# Minibinder substitutions against a Paracoccaceae pyridoxamine 5'-phosphate oxidase putative domain-containing protein

Target sequence: MPPSLVRFLSRPVMIILGSVDATARPEIARAVGASVDPQTGVIELVVSRWQWPATIANIGASGRIAATFSRPADYETYQIKGRATWREAGAADHEIARAYCRDMLAALMELGMAPGLIAHWQSDRDLVVISLTPDQVFIQTPGPMAGQRIGGTA

Starting binder: MRIFDLKNEEDIEDLVRFAASEVVGPYESSDDSKIAKLARKKLRKRSSNGVIFLMELFDILLEVVKELN

Backbone model:
Amino acid sequence: MPPSLVRFLSRPVMIILGSVDATARPEIARAVGASVDPQTGVIELVVSRWQWPATIANIGASGRIAATFSRPADYETYQIKGRATWREAGAADHEIARAYCRDMLAALMELGMAPGLIAHWQSDRDLVVISLTPDQVFIQTPGPMAGQRIGGTA
Amino acid sequence: MRIFDLKNEEDIEDLVRFAASEVVGPYESSDDSKIAKLARKKLRKRSSNGVIFLMELFDILLEVVKELN
């Protein structure tokens, strides 16, 4: 994982999760927290299973997700695909979600965005933590470079 | 802040590419064209709004997912 990407993921960025079920039907969801281990590159994503139950079920069945991380100020965007597992959230994970939601809301308000625009996807009910082990990274910033893979096929 | 103009075809195509990659997600699905067609249709129906923010695209993506399912 490049250090610049670790720094990008450490900021309050918008997070969209993509998954499919056993019949390849797609689902999307939002995460309400993220952290990255700079040593292993594993990304932990805090997600409301109450709000996104199909996404959590898909991870249990397929073991894979795509996570898209977008900076709200300029829409610099990366998509990270990989293996995924999940676990119940503990007290520390709830703190990560609270800090993320607070920091994201503050960042969007500083950009002039209405708080209500994001309120309906920031649930903290029945939190779980997805552990994403990256195996592919793509630039997805809207524009001509979208879809370009970083670091080749490895 | 980057904003997208729904009367600009390049902006629509950039948003369609973004939406398709989001819905397909972890898999290389043969359904990319269906997702792209649905997303384009929904974006064009909103062209009278003029501009769109990325967070508004998420609601459009939810509509696309519901139509595919």

All structures and outcomes here are computed, so effects on binding are plausible estimates rather than measurements.

## 1. F58R

F58R is inferior by the score to the starting design. The binder's Phe58, in helix 3, lies against target Ile16, Ile28, Ala29, Arg30, Trp52 and Trp121. With arginine, no reliable complex is predicted, probably because a positive charge suits this largely nonpolar patch beside target Arg30 poorly.

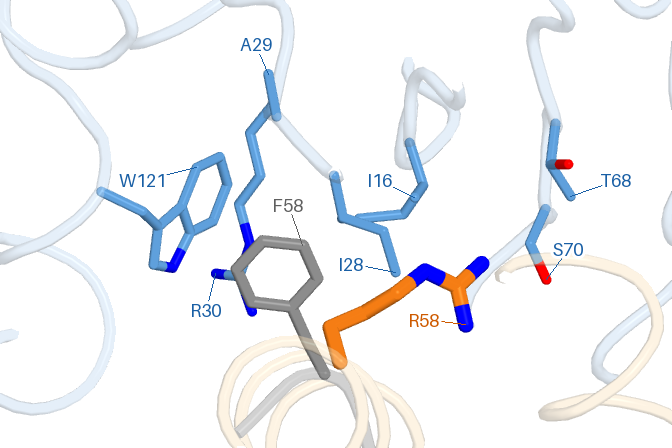
F58R near target Ile16, Ile28, Arg30 and Trp121, with the old side chain gray, the new one orange and target residues blue. These views use one predicted model apiece and draw its polar contacts as dashes; some don't hold up in repeat predictions, and the text doesn't count them.

## 2. N69K

N69K leaves the score about level and is not kept. The binder's terminal Asn69 touches target Arg25 and hydrogen-bonds to the backbone of target Pro26. Lysine forms a salt bridge with target Glu27 instead, apparently an even trade.

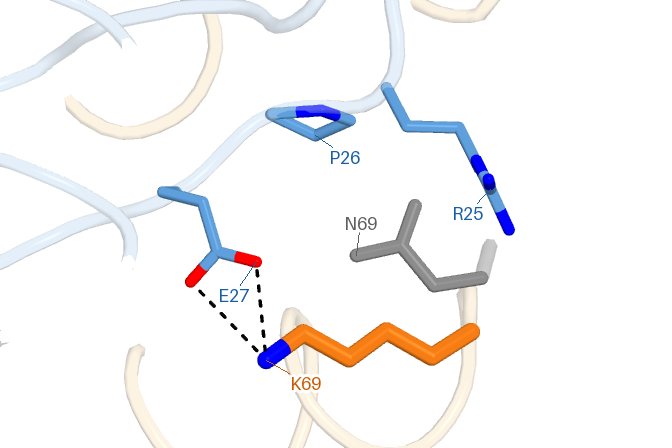
N69K beside target Arg25, Pro26 and Glu27.

## 3. F58Y

F58Y ties with the starting design, which stays. Tyrosine touches target Met14 and Ile16 and hydrogen-bonds to target Ser70. The aromatic ring is retained, and the new bond may offset the loss of phenylalanine's broader packing.

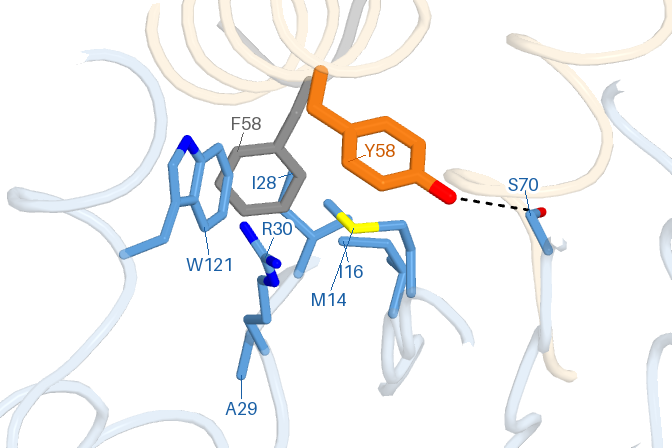
F58Y among target Met14, Ile16, Ser70 and Trp121.

## 4. M1D, R17M and L62A

Together, M1D, R17M and L62A are inferior by the score. Originally, binder Met1 rests on target Leu111 and Met113, Arg17 grazes target Ala146, and Leu62 meets target Ile28. The candidate has no dependable pose. Lost hydrophobic packing is a plausible cause, but no single substitution can be blamed.

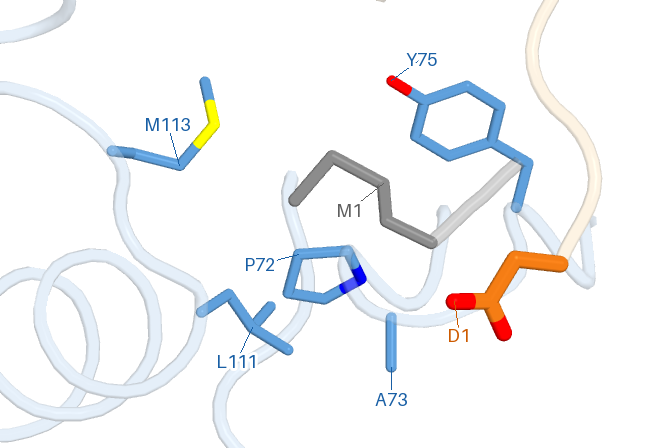
M1D near target Leu111 and Met113, with the variant laid onto the earlier design's pose.

## 5. F4Y

The score is essentially unchanged by F4Y, so it is set aside. Phe4, in the binder's opening loop, contacts target Tyr75 and Pro142. Tyrosine keeps only Tyr75, and its hydroxyl finds no partner.

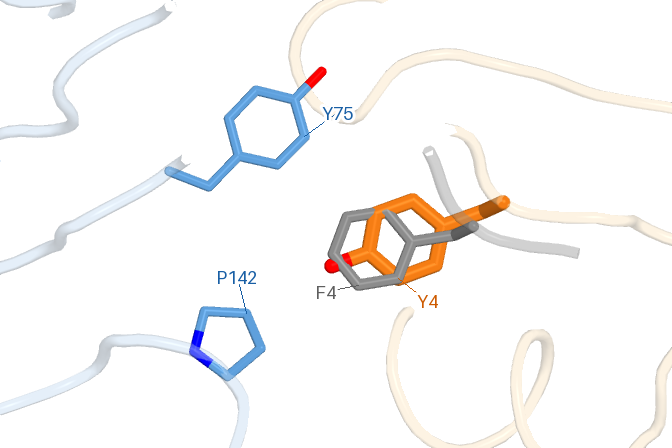
F4Y with target Tyr75 and Pro142.

## 6. V65T

V65T scores on a par with the starting design and is not adopted. In binder helix 3, valine touches target Ile28, whereas threonine touches target Pro26 and Glu27. The similar shapes may explain why added polarity is tolerated.

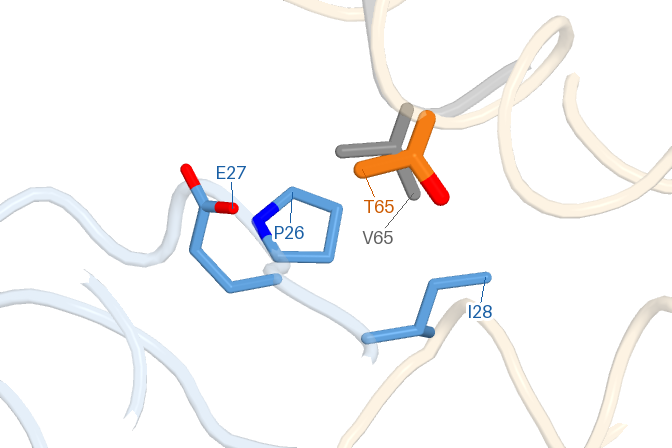
V65T next to target Pro26, Glu27 and Ile28.

## 7. P26I

P26I makes no real difference to the score and is dropped. The binder's loop residue Pro26 sits on target Gly18, Ser19 and Ala66. Isoleucine keeps the first two, suggesting that another nonpolar side chain can serve here.

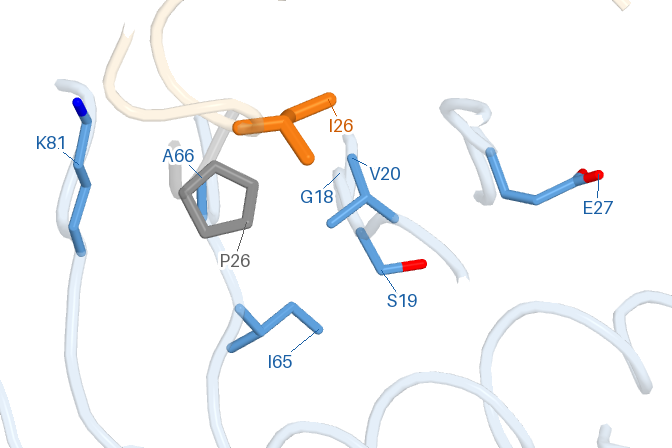
P26I near target Gly18, Ser19 and Ala66.

## 8. N69Y

With N69Y the score holds steady, and the starting design remains. Tyrosine loses asparagine's hydrogen bond to target Pro26, but makes a backbone hydrogen bond with target Arg25 and lies against both residues. Gains and losses elsewhere seem to balance too.

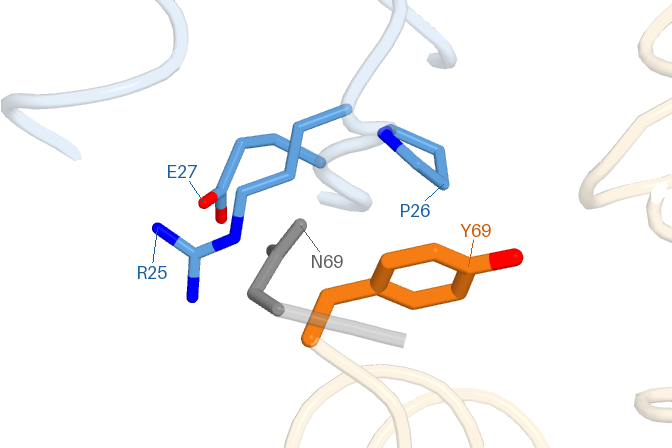
N69Y alongside target Arg25 and Pro26.

## 9. D14N

D14N is comparable by the score and is not retained. In binder helix 1, Asp14 touches target Pro142. Asparagine does likewise and adds target Gly143, so the charge seems dispensable.

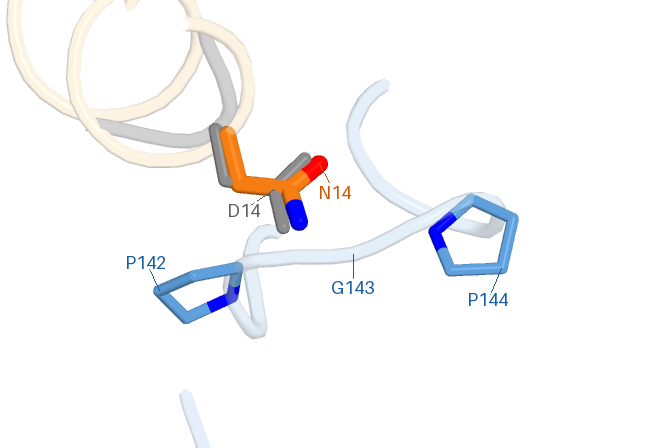
D14N beside target Pro142 and Gly143.

## 10. E22V

E22V is far superior by the score and becomes the best design so far. Glu22, in binder helix 1, contacts target Ile16 and Thr68 and hydrogen-bonds to the threonine. Valine keeps both contacts without that bond. The likely explanation is that burying a carboxylate against these strand residues costs more than one hydrogen bond repays, while a compact hydrophobic group avoids the cost.

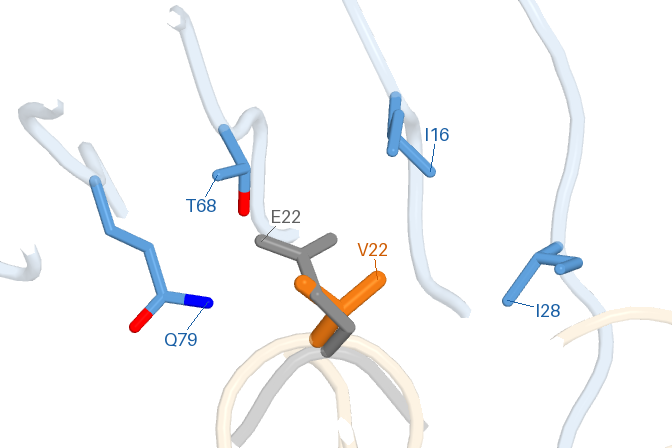
E22V against target Ile16 and Thr68.

## 11. F18M

By the score, F18M is inferior to the E22V design. Phe18, in binder helix 1, spans target Thr68, Thr77 and Pro142, but methionine loses Thr68. A broad, rigid ring probably covers this surface better than a flexible chain.

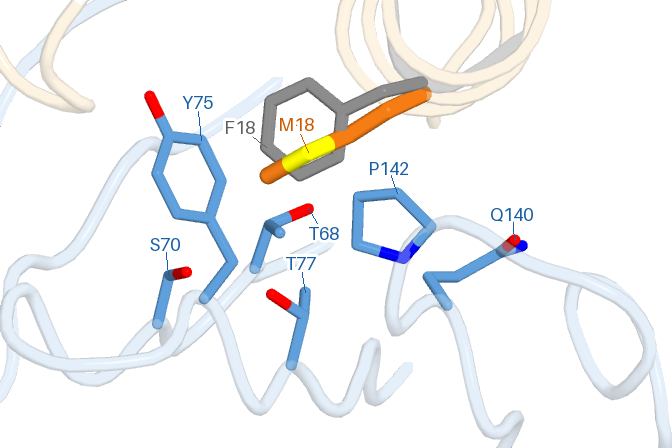
F18M with target Thr68, Thr77 and Pro142.

## 12. Y27Q

Y27Q proves superior by the score and joins E22V in the best design so far. Both side chains at this binder loop position touch target Val20, so the local contact does not explain the gain. New hydrogen bonds elsewhere may contribute: binder Glu28 to target Gln136, and the backbone bond between binder Phe53 and target Tyr75.

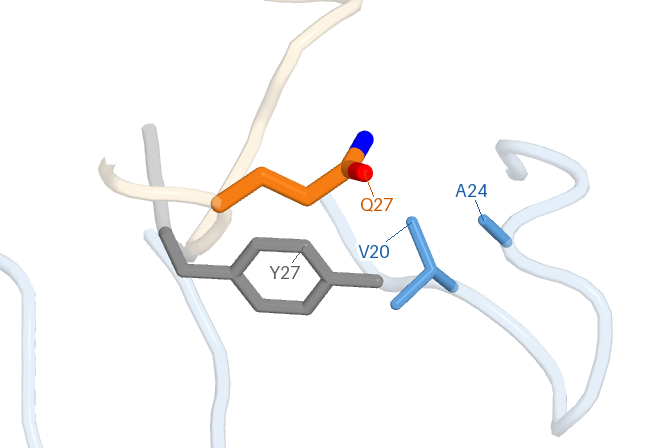
Y27Q near target Val20 and Ala24.

## 13. E28D, A36L and M55E

The combination E28D, A36L and M55E is superior by the score, and all three are carried forward. Binder Asp28 preserves the hydrogen bond to target Gln136, while position 36, in helix 2, has no consistent target contact before or after.

In helix 3, Met55 touches target Met14, Pro72, Leu108, Leu117 and Ile118. Glutamate exchanges Pro72 and Leu108 for target Met113 and adds a salt bridge to target Arg30. Binder Gln27 also gains a backbone hydrogen bond with target Lys81. The salt bridge is an attractive explanation, but its contribution is not isolated.

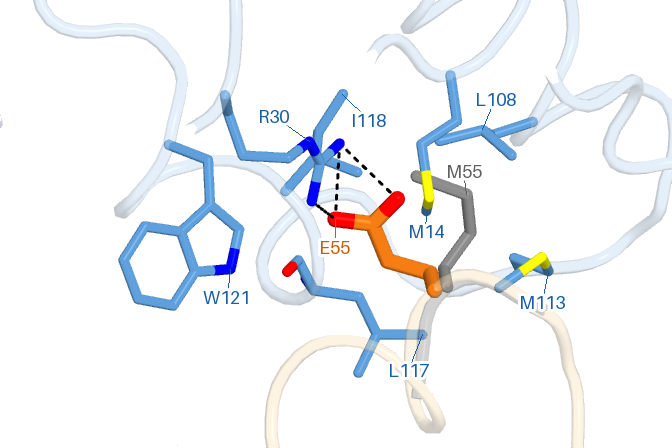
M55E among target Met14, Arg30, Met113, Leu117 and Ile118.

## 14. L62M

L62M matches the best design so far by the score and is not kept. Binder Leu62 now contacts target Ile28, Trp52 and Trp121. Methionine, similarly sized and hydrophobic, reaches the same residues.

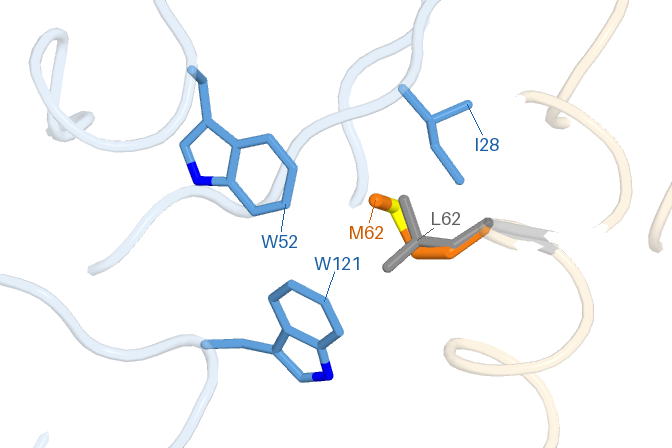
L62M against target Ile28, Trp52 and Trp121.

## 15. D14N

On the updated binder, D14N again leaves the score level, and aspartate stays. Either side chain touches target Pro142, reinforcing the idea that charge matters little here.

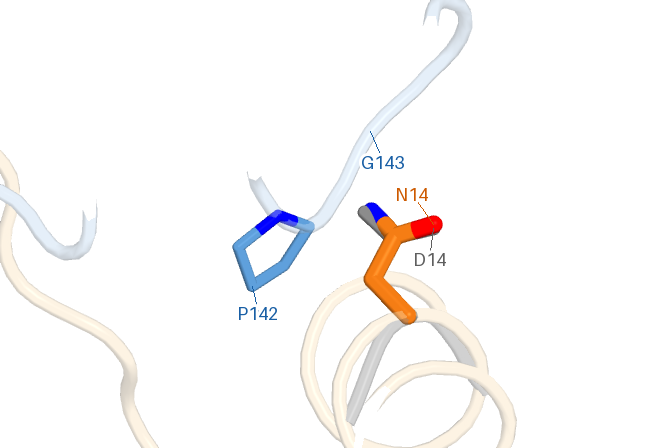
D14N near target Pro142 and Gly143.

## 16. N69Y

N69Y now scores as inferior to the best design so far. Tyrosine contacts target Arg25 and Pro26 as in candidate 8. Farther away, however, binder Pro26 loses target Arg64 and Ile65, and binder Gln27 loses its bond with target Lys81. The substitution's effect appears to depend on the rest of the binder.

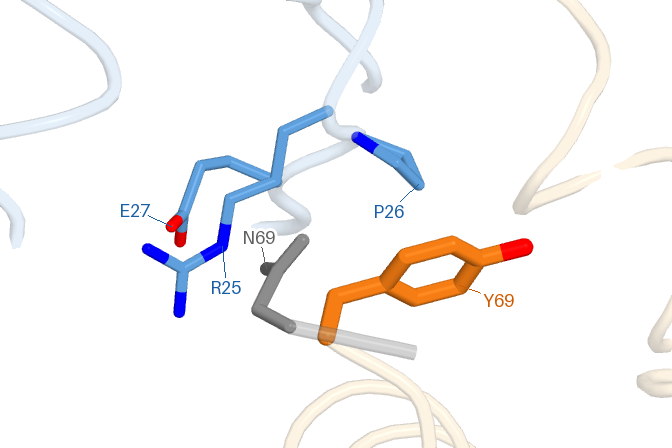
N69Y with target Arg25, Pro26 and Glu27.

## 17. F4L, P26K and L62S

F4L, P26K and L62S together are far inferior by the score. Binder Leu4 retains target Tyr75 and Pro142. Lys26 gives up proline's contacts with target Ser19, Arg64 and Ile65, merely brushing target Lys81, Phe138 and Gly147. Ser62 loses target Trp52 and scarcely reaches Ile28 and Trp121. Poorer packing at both sites probably matters, though their effects cannot be separated.

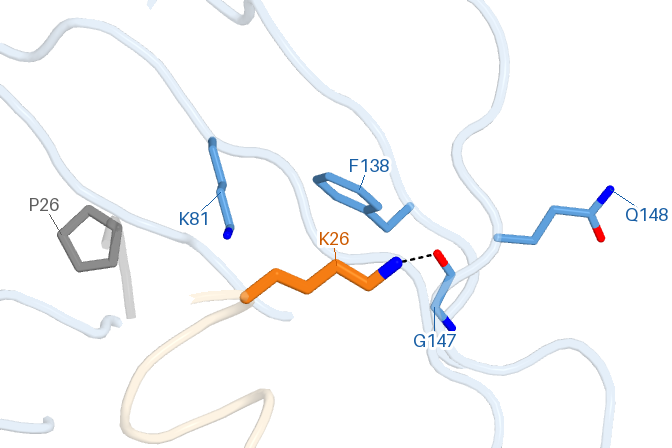
P26K near target Lys81, Phe138 and Gly147, with the old binder laid onto the new pose.

## 18. M1Q, I52A and L62F

The candidate carrying M1Q, I52A and L62F is inferior by the score. Binder Met1 only skims target Ala73 and Asp74, whereas glutamine meets target Leu111. Ala52 touches target Met113 but lacks Ile52's backbone hydrogen bond with target Tyr75. Phe62 keeps target Trp52 and Trp121 but loses Ile28. Any of these changes could contribute.

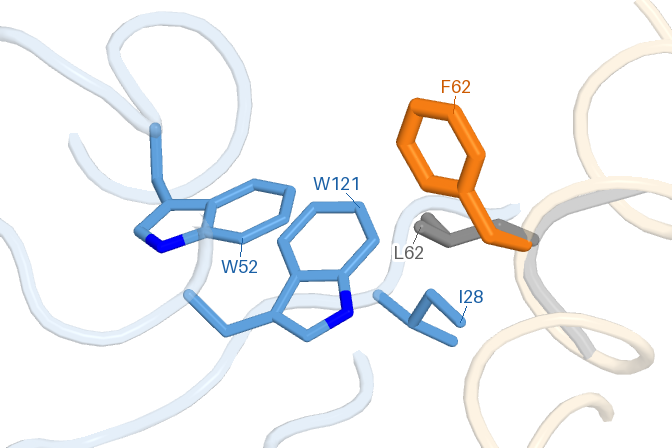
L62F beside target Ile28, Trp52 and Trp121.

## 19. G25P

G25P yields a design that is inferior by the score. The binder's Gly25 makes a backbone hydrogen bond with target Lys81, while proline touches target Val20 instead. Binder Gln27 loses Val20 and Lys81, and Asp28 loses target Gln136. Proline's restricted backbone probably distorts this loop.

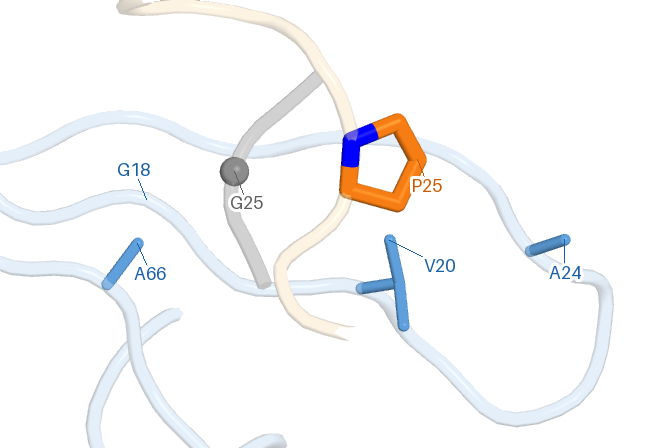
G25P near target Gly18, Val20 and Ala24.

## The resulting design

The best design overall is candidate 13, carrying E22V, Y27Q, E28D, A36L and M55E. It is far superior to the start by the score, and its interface is predicted with confidence.

Final binder: MRIFDLKNEEDIEDLVRFAASVVVGPQDSSDDSKILKLARKKLRKRSSNGVIFLEELFDILLEVVKELN

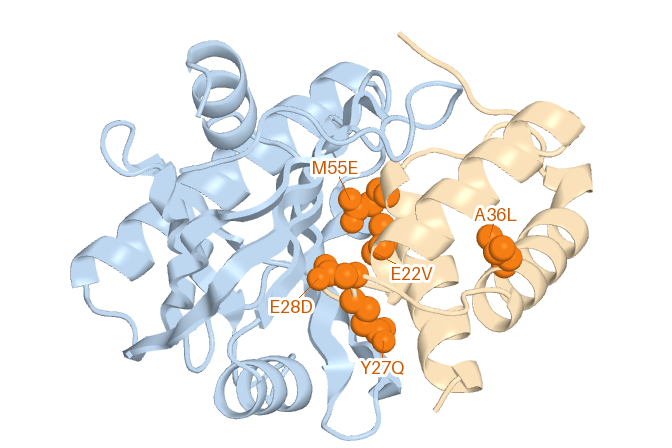
The final complex, with the target pale blue, the binder pale orange and side chains that differ from the start as orange spheres.

## What the predictions favor

The predictions favor hydrophobic coverage of the target's strands. Binder position 22 suits a small nonpolar residue against target Ile16 and Thr68, and position 18 prefers phenylalanine to methionine near target Thr77 and Pro142. In helix 3, position 58 suits an aromatic ring, and position 62 leucine or methionine, near target Ile28, Trp52 and Trp121. Glu55 pairs with target Arg30, although it is tested only in combination.

The binder loop at 25–28 does well with glycine, proline, glutamine and aspartate, hydrogen-bonding to target Lys81 and Gln136. Binder Ile52 and Leu54 add backbone bonds with target Tyr75. Positions 4, 14 and 65 tolerate the conservative single substitutions tried.

For predicted binding, avoid glutamate at binder position 22, arginine at 58, proline at 25 and, in the improved design, tyrosine at 69. Lysine at 26 and alanine, serine or phenylalanine at 62 are also suspect, but appear only alongside other substitutions.